# Fitting a minibinder to a strand edge on HsdR

A tyrosine sits on a β-strand of the target, offering a partner both an aromatic ring to lean on and a backbone edge to pair with. Nearby loops carry arginines and a lysine. This site belongs to a type I restriction enzyme HsdR N-terminal domain-containing protein from Gammaproteobacteria, and the binder was a 74-residue miniprotein.

Target sequence: MASEADTRANYIDPALRAAHWLPCHIIREHYFTDGRKMAGGVRGRRCFVDYLLHKDNRYLAVVEAKKESEHPTKGLQQAIDYAKKLRVRFVYSSNGKQTYEFDLETGKGNYIEFYPTPVELEKRCAGGSTDLSQELRNIHVQNLKRQAN

Starting binder: SKREEIRAKVELFYKSDPKIKKATVMFPNGDEDGPAIIVKVKDKRDKKKVREEAFDFIDEVEDELGVDISLSIQ

All structures and outcomes here come from computer prediction, not measurement, and real binding may differ.

At the start, the binder's third strand paired with target Tyr31 through the backbone of Leu71. Its second helix faced target Tyr31, Arg43 and Arg46, while the loop after its first strand lay along target Asn57, Arg58 and Tyr59. Each mutant was made from the best design so far and compared with it.

## Met26→His + Phe27→Leu

Binder Met26 rested against target His54, and Phe27 made a backbone hydrogen bond to target Asn57. Predicted binding was reduced, and the mutant had no reliable placement. Histidine may be a poor substitute for a flexible, greasy methionine, though either mutation could be responsible.

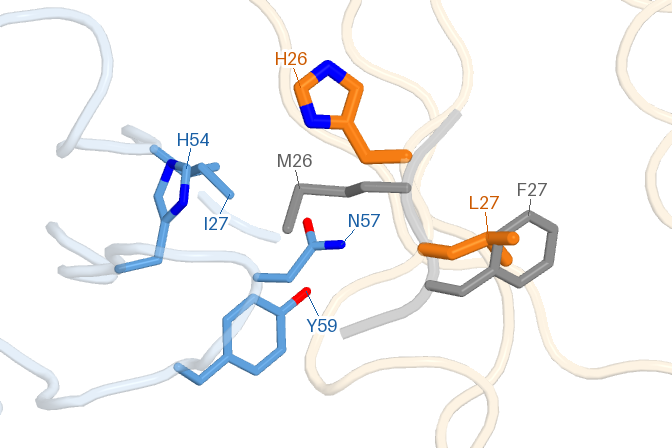
Met26→His + Phe27→Leu near target Ile27, His54, Asn57 and Tyr59, with old side chains gray, new ones orange and target residues blue. Each close-up shows one of several predicted models, with close polar atoms joined by dashes; only those that persist from model to model count as bonds in the text.

## Met26→Glu + Phe27→Tyr + Asp63→Leu

The same pair changed along with binder Asp63, which formed a salt bridge with target Arg43. The result was a predicted loss, with the binding mode uncertain. Glutamate put charge at a packing position, and leucine could not pair with arginine; either might have mattered.

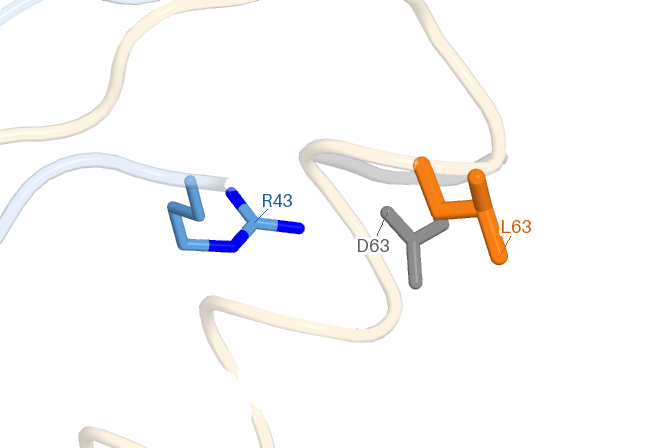
Asp63→Leu by target Arg43, overlaid on the earlier pose.

## Gly34→Trp + Arg51→Tyr + Asp68→Trp + Leu71→Met

Binder Gly34 had no lasting contact, Arg51 lay against target Tyr31, Asp68 bridged to target Arg36, and Leu71 made the strand pairing. Predicted binding fell, and no trustworthy complex emerged. Two tryptophans are a lot of bulk for loops to absorb, but the cause was not isolated.

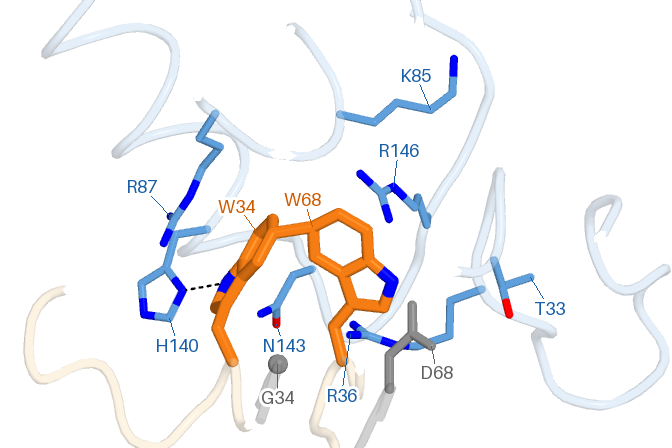
Asp68→Trp + Gly34→Trp, with target residues including Thr33, Arg36 and Arg87.

## Arg51→Thr + Ser72→Arg

Binder Arg51 leaned on target Tyr31, while Ser72 hydrogen-bonded to the backbone of target Arg28. A large predicted loss followed, leaving no dependable pose. Threonine probably lacked the reach to cover the ring, and arginine may have crowded the strand edge.

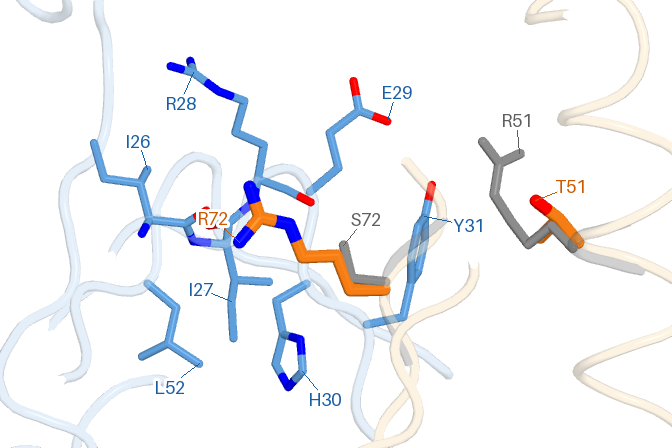
Ser72→Arg + Arg51→Thr along target Ile26 to Tyr31, overlaid on the earlier pose.

## Asn29→Gln + Asp31→Glu + Asp68→Gln + Ser72→His

Binder Asn29 hydrogen-bonded to the backbones of target Asn57 and Tyr59 and touched Arg58. Asp31 and Asp68 paired with target Arg87 and Arg36, respectively, and Ser72 bonded to target Arg28. Predicted binding was sharply reduced, with no clear docking. Every side chain grew, which may have upset closely spaced polar contacts.

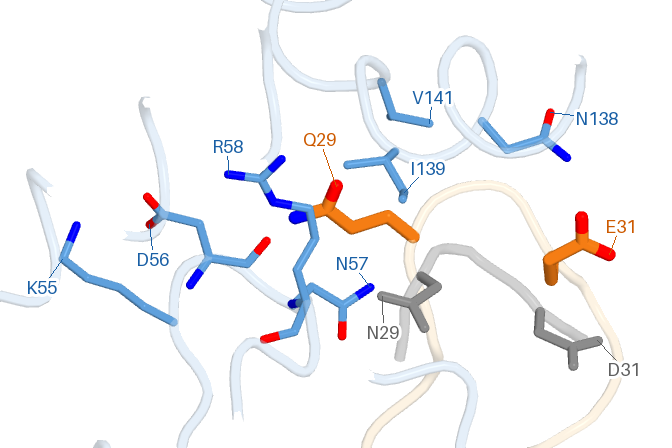
Asn29→Gln + Asp31→Glu near target Asp56, Asn57 and Arg58, overlaid on the earlier pose.

## Asp33→Arg + Glu62→Met

Binder Asp33 had no regular partner, and Glu62 formed a salt bridge with target Arg43. Predicted binding was essentially unchanged, and the starting design was kept.

Arg33 lay against target Tyr59 and Arg87, bonding to the latter's backbone, while Met62 touched target Arg43 without a charge pair. Binder Lys47 gained a bridge to target Glu29, but binder Asp31 lost its bridge to Arg87. The trades apparently cancelled.

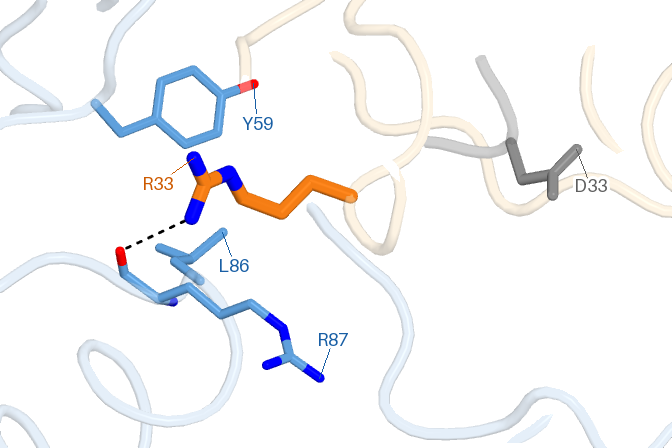
Asp33→Arg beside target Tyr59, Leu86 and Arg87, with the old binder overlaid on the new pose.

## Glu62→Asp + Asp68→Asn

Binder Glu62 and Asp68 paired with target Arg43 and Arg36, respectively. Predicted binding improved, making this the best design so far.

The shorter Asp62 kept its salt bridge and also nestled against Arg43. Asn68 left Arg36 and hydrogen-bonded to target Thr33. Elsewhere, binder Met26 reached target Asn57 and Tyr59, and binder Asp33 took over the bridge to target Arg87 from Asp31. A snugger fit along the target loop may explain the gain, though neither mutation was tested alone.

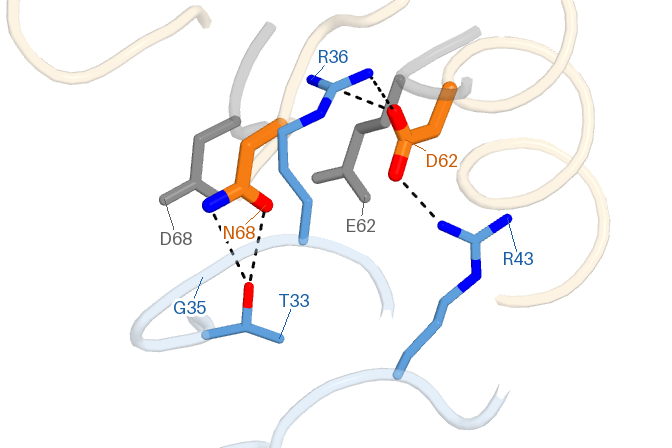
Asp68→Asn + Glu62→Asp with target Thr33, Gly35, Arg36 and Arg43.

## Phe27→Ile + Gly66→Trp

Binder Phe27 now only grazed target Asn57, and Gly66 had no consistent contact. The predicted loss was large, and the complex became uncertain. Lost contacts offer little explanation; tryptophan may have been too bulky for the loop, or isoleucine may have disturbed the binder's own packing.

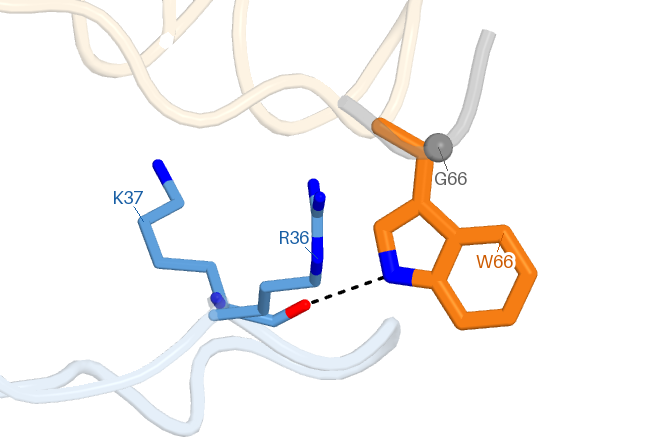
Gly66→Trp near target Arg36 and Lys37.

## Asn29→Gly + Glu32→Asp + Val67→Ala + Gln74→His

Binder Asn29 bonded to the backbone of target Asn57, and Glu32 bridged to target Arg87. Val67 had no stable partner, while Gln74 brushed target Ile26, Ile27 and Arg28. Together, the mutations reduced predicted binding.

Gly29 kept the backbone bond and His74 gained one to target Arg28, but Asp32 hardly reached Arg87. Binder Asp62 and Asn68 also lost their grip on target Arg43 and Thr33, perhaps because trimming Val67 loosened that region.

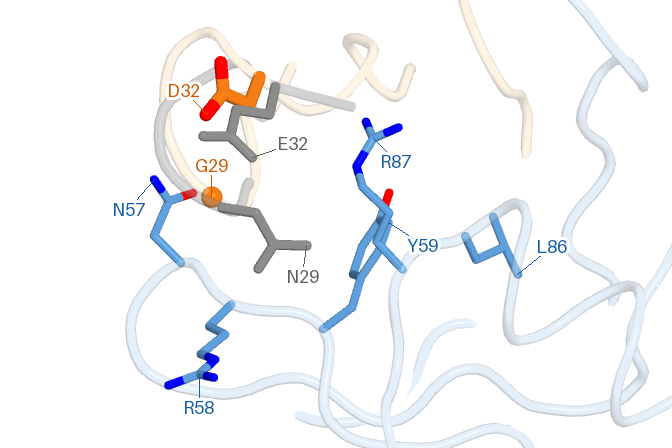
Asn29→Gly + Glu32→Asp near target Asn57, Tyr59 and Arg87.

## Pro28→His + Arg51→Gly

Binder Pro28 sat against target Tyr59, and Arg51 against target Tyr31. This mutant gave a predicted loss.

His28 spread across target Asn57, Arg58 and Tyr59, but Gly51 made no steady contact. The binder shifted, and its Asp59 lost a bridge to target Arg46. Uncovering Tyr31 and putting glycine in a helix probably outweighed the wider loop contact.

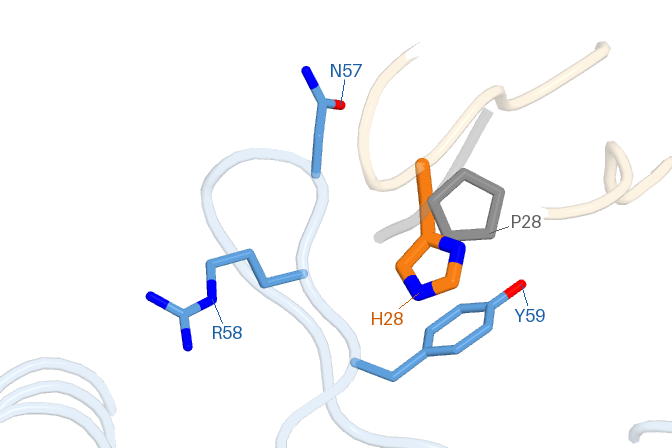
Pro28→His against target Asn57, Arg58 and Tyr59.

## Asn29→Asp + Asn68→Ser + Gln74→Ser

Binder Asn29 and Asn68 hydrogen-bonded to target Asn57 and Thr33, respectively, while Gln74 skimmed the strand around target Ile27. Predicted binding was reduced. Both hydrogen bonds survived, Asp29 also leaned on Asn57, and Ser74 lost only a faint touch, so the contacts do not explain the result.

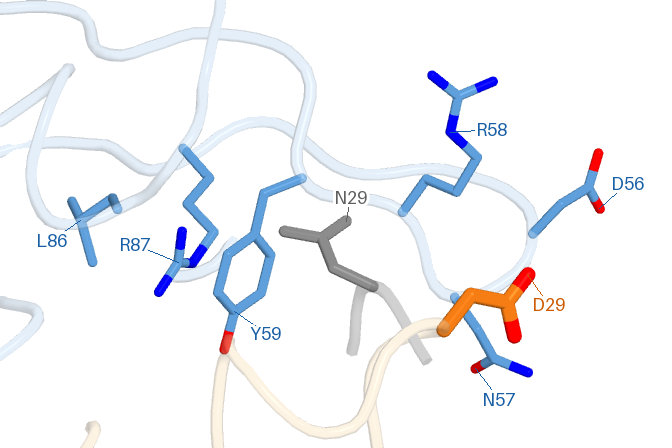
Asn29→Asp near target Asp56, Asn57, Arg58 and Tyr59.

## Asn68→Gln + Leu71→Ala

Binder Asn68 bonded to target Thr33, and Leu71 paired with the backbone of target Tyr31. The outcome was a predicted loss.

Both bonds remained, and Gln68 added one to the backbone of target Gly35. Other contacts were reshuffled, with binder Met26 slipping off target Asn57 and Tyr59. Alanine may have supported the strand less well than leucine, a reminder that extra hydrogen bonds need not make a better design.

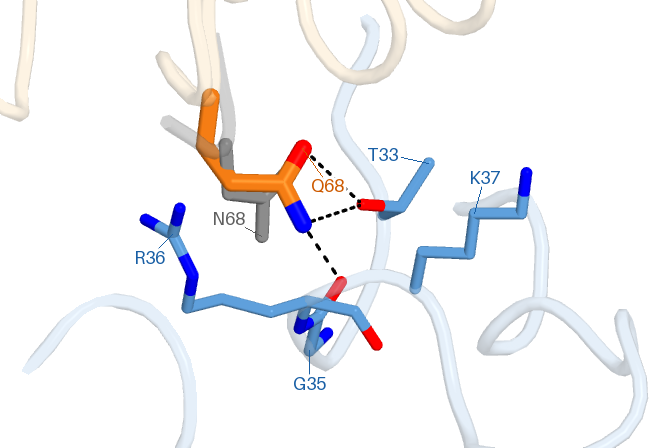
Asn68→Gln beside target Thr33, Gly35, Arg36 and Lys37.

## Phe55→His + Asp62→Glu

Binder Phe55 lay against target Tyr31 and Arg46, and Asp62 paired with target Arg43. Predicted binding dropped steeply, with no credible pose. Glutamate had allowed a docked complex in the starting design, so suspicion falls more on histidine, a smaller and more polar ring than phenylalanine.

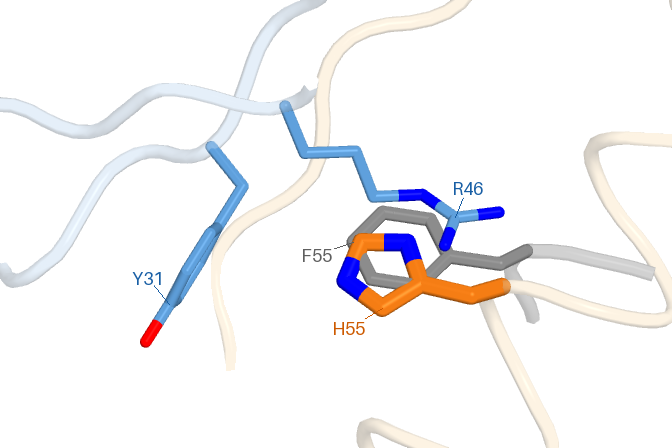
Phe55→His with target Tyr31 and Arg46.

## Met26→Leu + Phe27→Ile + Ser70→Phe + Leu71→Ala

Binder Met26 touched target His54, Asn57 and Tyr59, and Phe27 grazed Asn57. Ser70 bonded to target His30 and touched Phe32, next to Leu71's strand pairing. A large predicted loss came with an unresolved pose. Ala71 had preserved the pairing before, so phenylalanine crowding the strand edge is a plausible culprit, though not the only one.

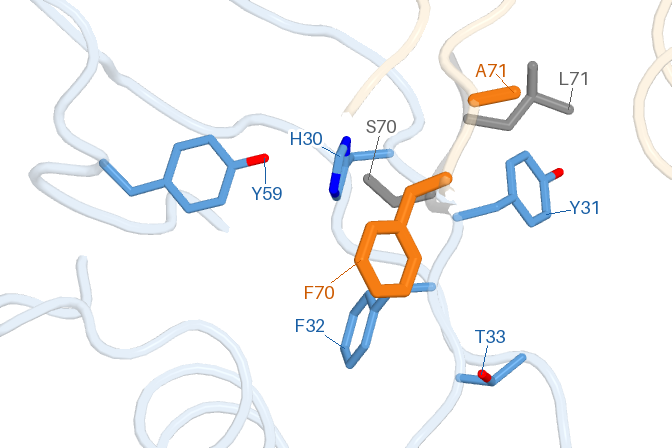
Ser70→Phe + Leu71→Ala along target His30 to Thr33, overlaid on the earlier pose.

## Met26→Arg + Arg51→Lys

Binder Met26 covered target His54, Asn57 and Tyr59, while Arg51 rested on target Tyr31. Predicted binding was greatly reduced, and the binder's position was unclear. Lysine keeps the charge but lacks arginine's flat end, which suits aromatic rings. Arg26 also brought positive charge toward an already basic surface.

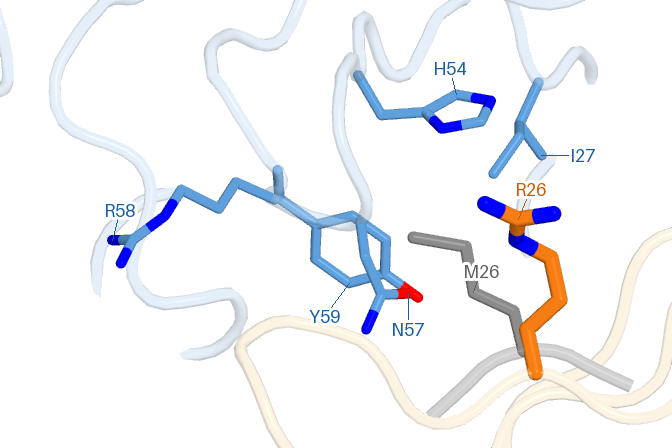
Met26→Arg near target Ile27, His54, Asn57, Arg58 and Tyr59.

## Tyr14→Lys + Phe27→Trp + Pro28→Ile + Asp63→Thr

Binder Tyr14 had no persistent contact, Phe27 brushed target Asn57, Pro28 touched target Tyr59, and Asp63 bridged to target Lys37 and Arg43. This was a predicted gain, and all four mutations entered the best design so far.

Ile28 spanned target His54, Asn57, Arg58 and Tyr59. Trp27 still only grazed Asn57, and neither Lys14 nor Thr63 held a contact. Broader hydrophobic packing at position 28 is the likeliest explanation, although it was not isolated. Asp63's salt bridges proved dispensable in this combination.

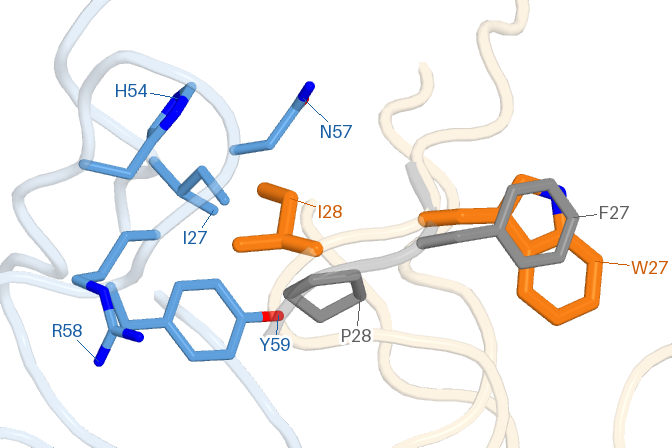
Pro28→Ile + Phe27→Trp with target Ile27, His54, Asn57, Arg58 and Tyr59.

## Arg51→Thr + Phe55→Ile + Asp59→Phe

Binder Arg51 and Phe55 covered target Tyr31, while Phe55 and Asp59 engaged target Arg46. Predicted binding fell heavily, and no convincing complex remained. The helix had given up its long arginine, its ring at position 55 and a salt-bridging acid, probably too much of one face to replace.

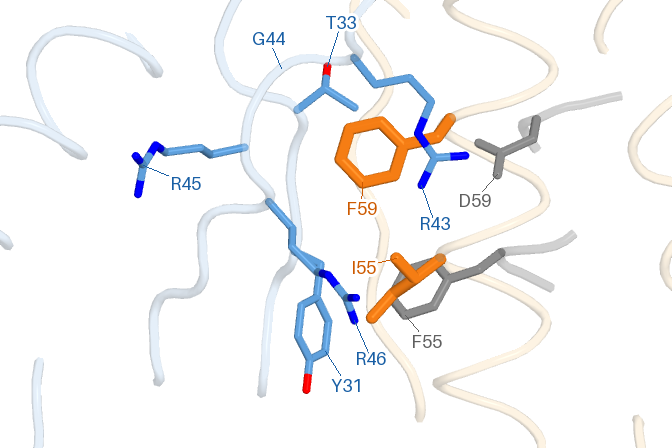
Asp59→Phe + Phe55→Ile near target Tyr31, Arg43 and Arg46.

## Ala36→Arg + Asn68→Asp

Binder Ala36 lightly touched target His30 and Tyr59. Asn68 hydrogen-bonded to target Thr33 and lay against Gly35 and Arg43. The predicted loss was severe, with no settled pose. Aspartate had been tolerated in the starting design, so arginine overfilling alanine's space seems the stronger suspect, though losing the amide may have contributed.

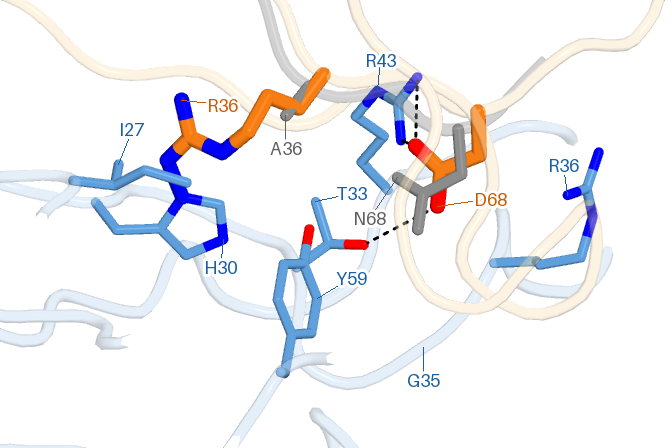
Asn68→Asp + Ala36→Arg with target residues including His30, Thr33, Arg43 and Tyr59.

## Ile38→Val + Glu53→Asp + Gly66→Asp

Binder Ile38 touched target Ile27, Glu53 had no regular partner, and Gly66 lay just within reach of target Lys37 and Arg43. Predicted binding improved, and the mutations were kept.

Asp66 formed salt bridges with both Lys37 and Arg43, the partners Asp63 once had. Val38 and Asp53 made no lasting contact, but binder Met26 now met target Ile27. A small acid facing these basic residues probably drove the gain, though the other mutations may have helped.

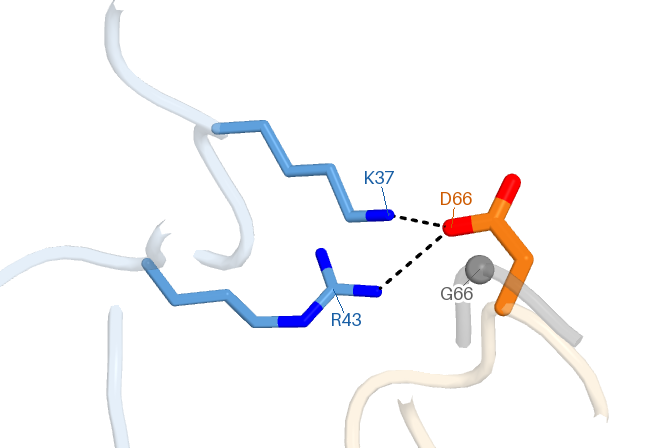
Gly66→Asp beside target Lys37 and Arg43.

## The final design

That mutant was the best overall, with a confidently modelled interface and predicted binding greatly improved over the start. It carried Tyr14→Lys + Phe27→Trp + Pro28→Ile + Ile38→Val + Glu53→Asp + Glu62→Asp + Asp63→Thr + Gly66→Asp + Asp68→Asn.

Final binder: SKREEIRAKVELFKKSDPKIKKATVMWINGDEDGPAIVVKVKDKRDKKKVREDAFDFIDEVDTELDVNISLSIQ

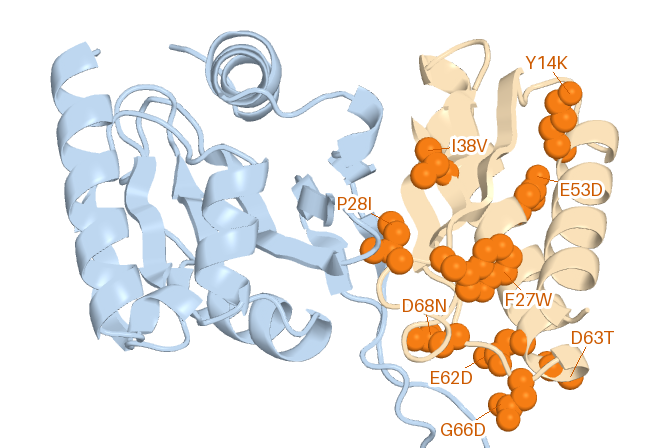
The final complex, with the target pale blue, the binder pale orange and side chains that differ from the start as orange spheres.

## What this target wants

The predictions favor a binder that engages target Tyr31 through both backbone and ring. Binder Leu71 supplied the strand pairing, flanked by small serines at 70 and 72, while Arg51 and Phe55 covered the ring. Every mutant altering one of these positions gave a predicted loss, though always alongside other mutations.

On the basic side, the predictions favor short acids: binder Asp59 facing target Arg46, Asp62 facing Arg43, and Asp66 facing Lys37 and Arg43. Neutral Asn68 suited target Thr33. Binder Asp33 and Lys47 added charge pairs with target Arg87 and Glu29.

Around target His54 and Tyr59, they favor a hydrophobic side chain such as binder Ile28, with Asn29 bonding to the target backbone and Met26 resting on target Ile27. They argue against bulk at binder positions 36, 66, 70 and 72, charge at 26, and any thinning of the cover over target Tyr31.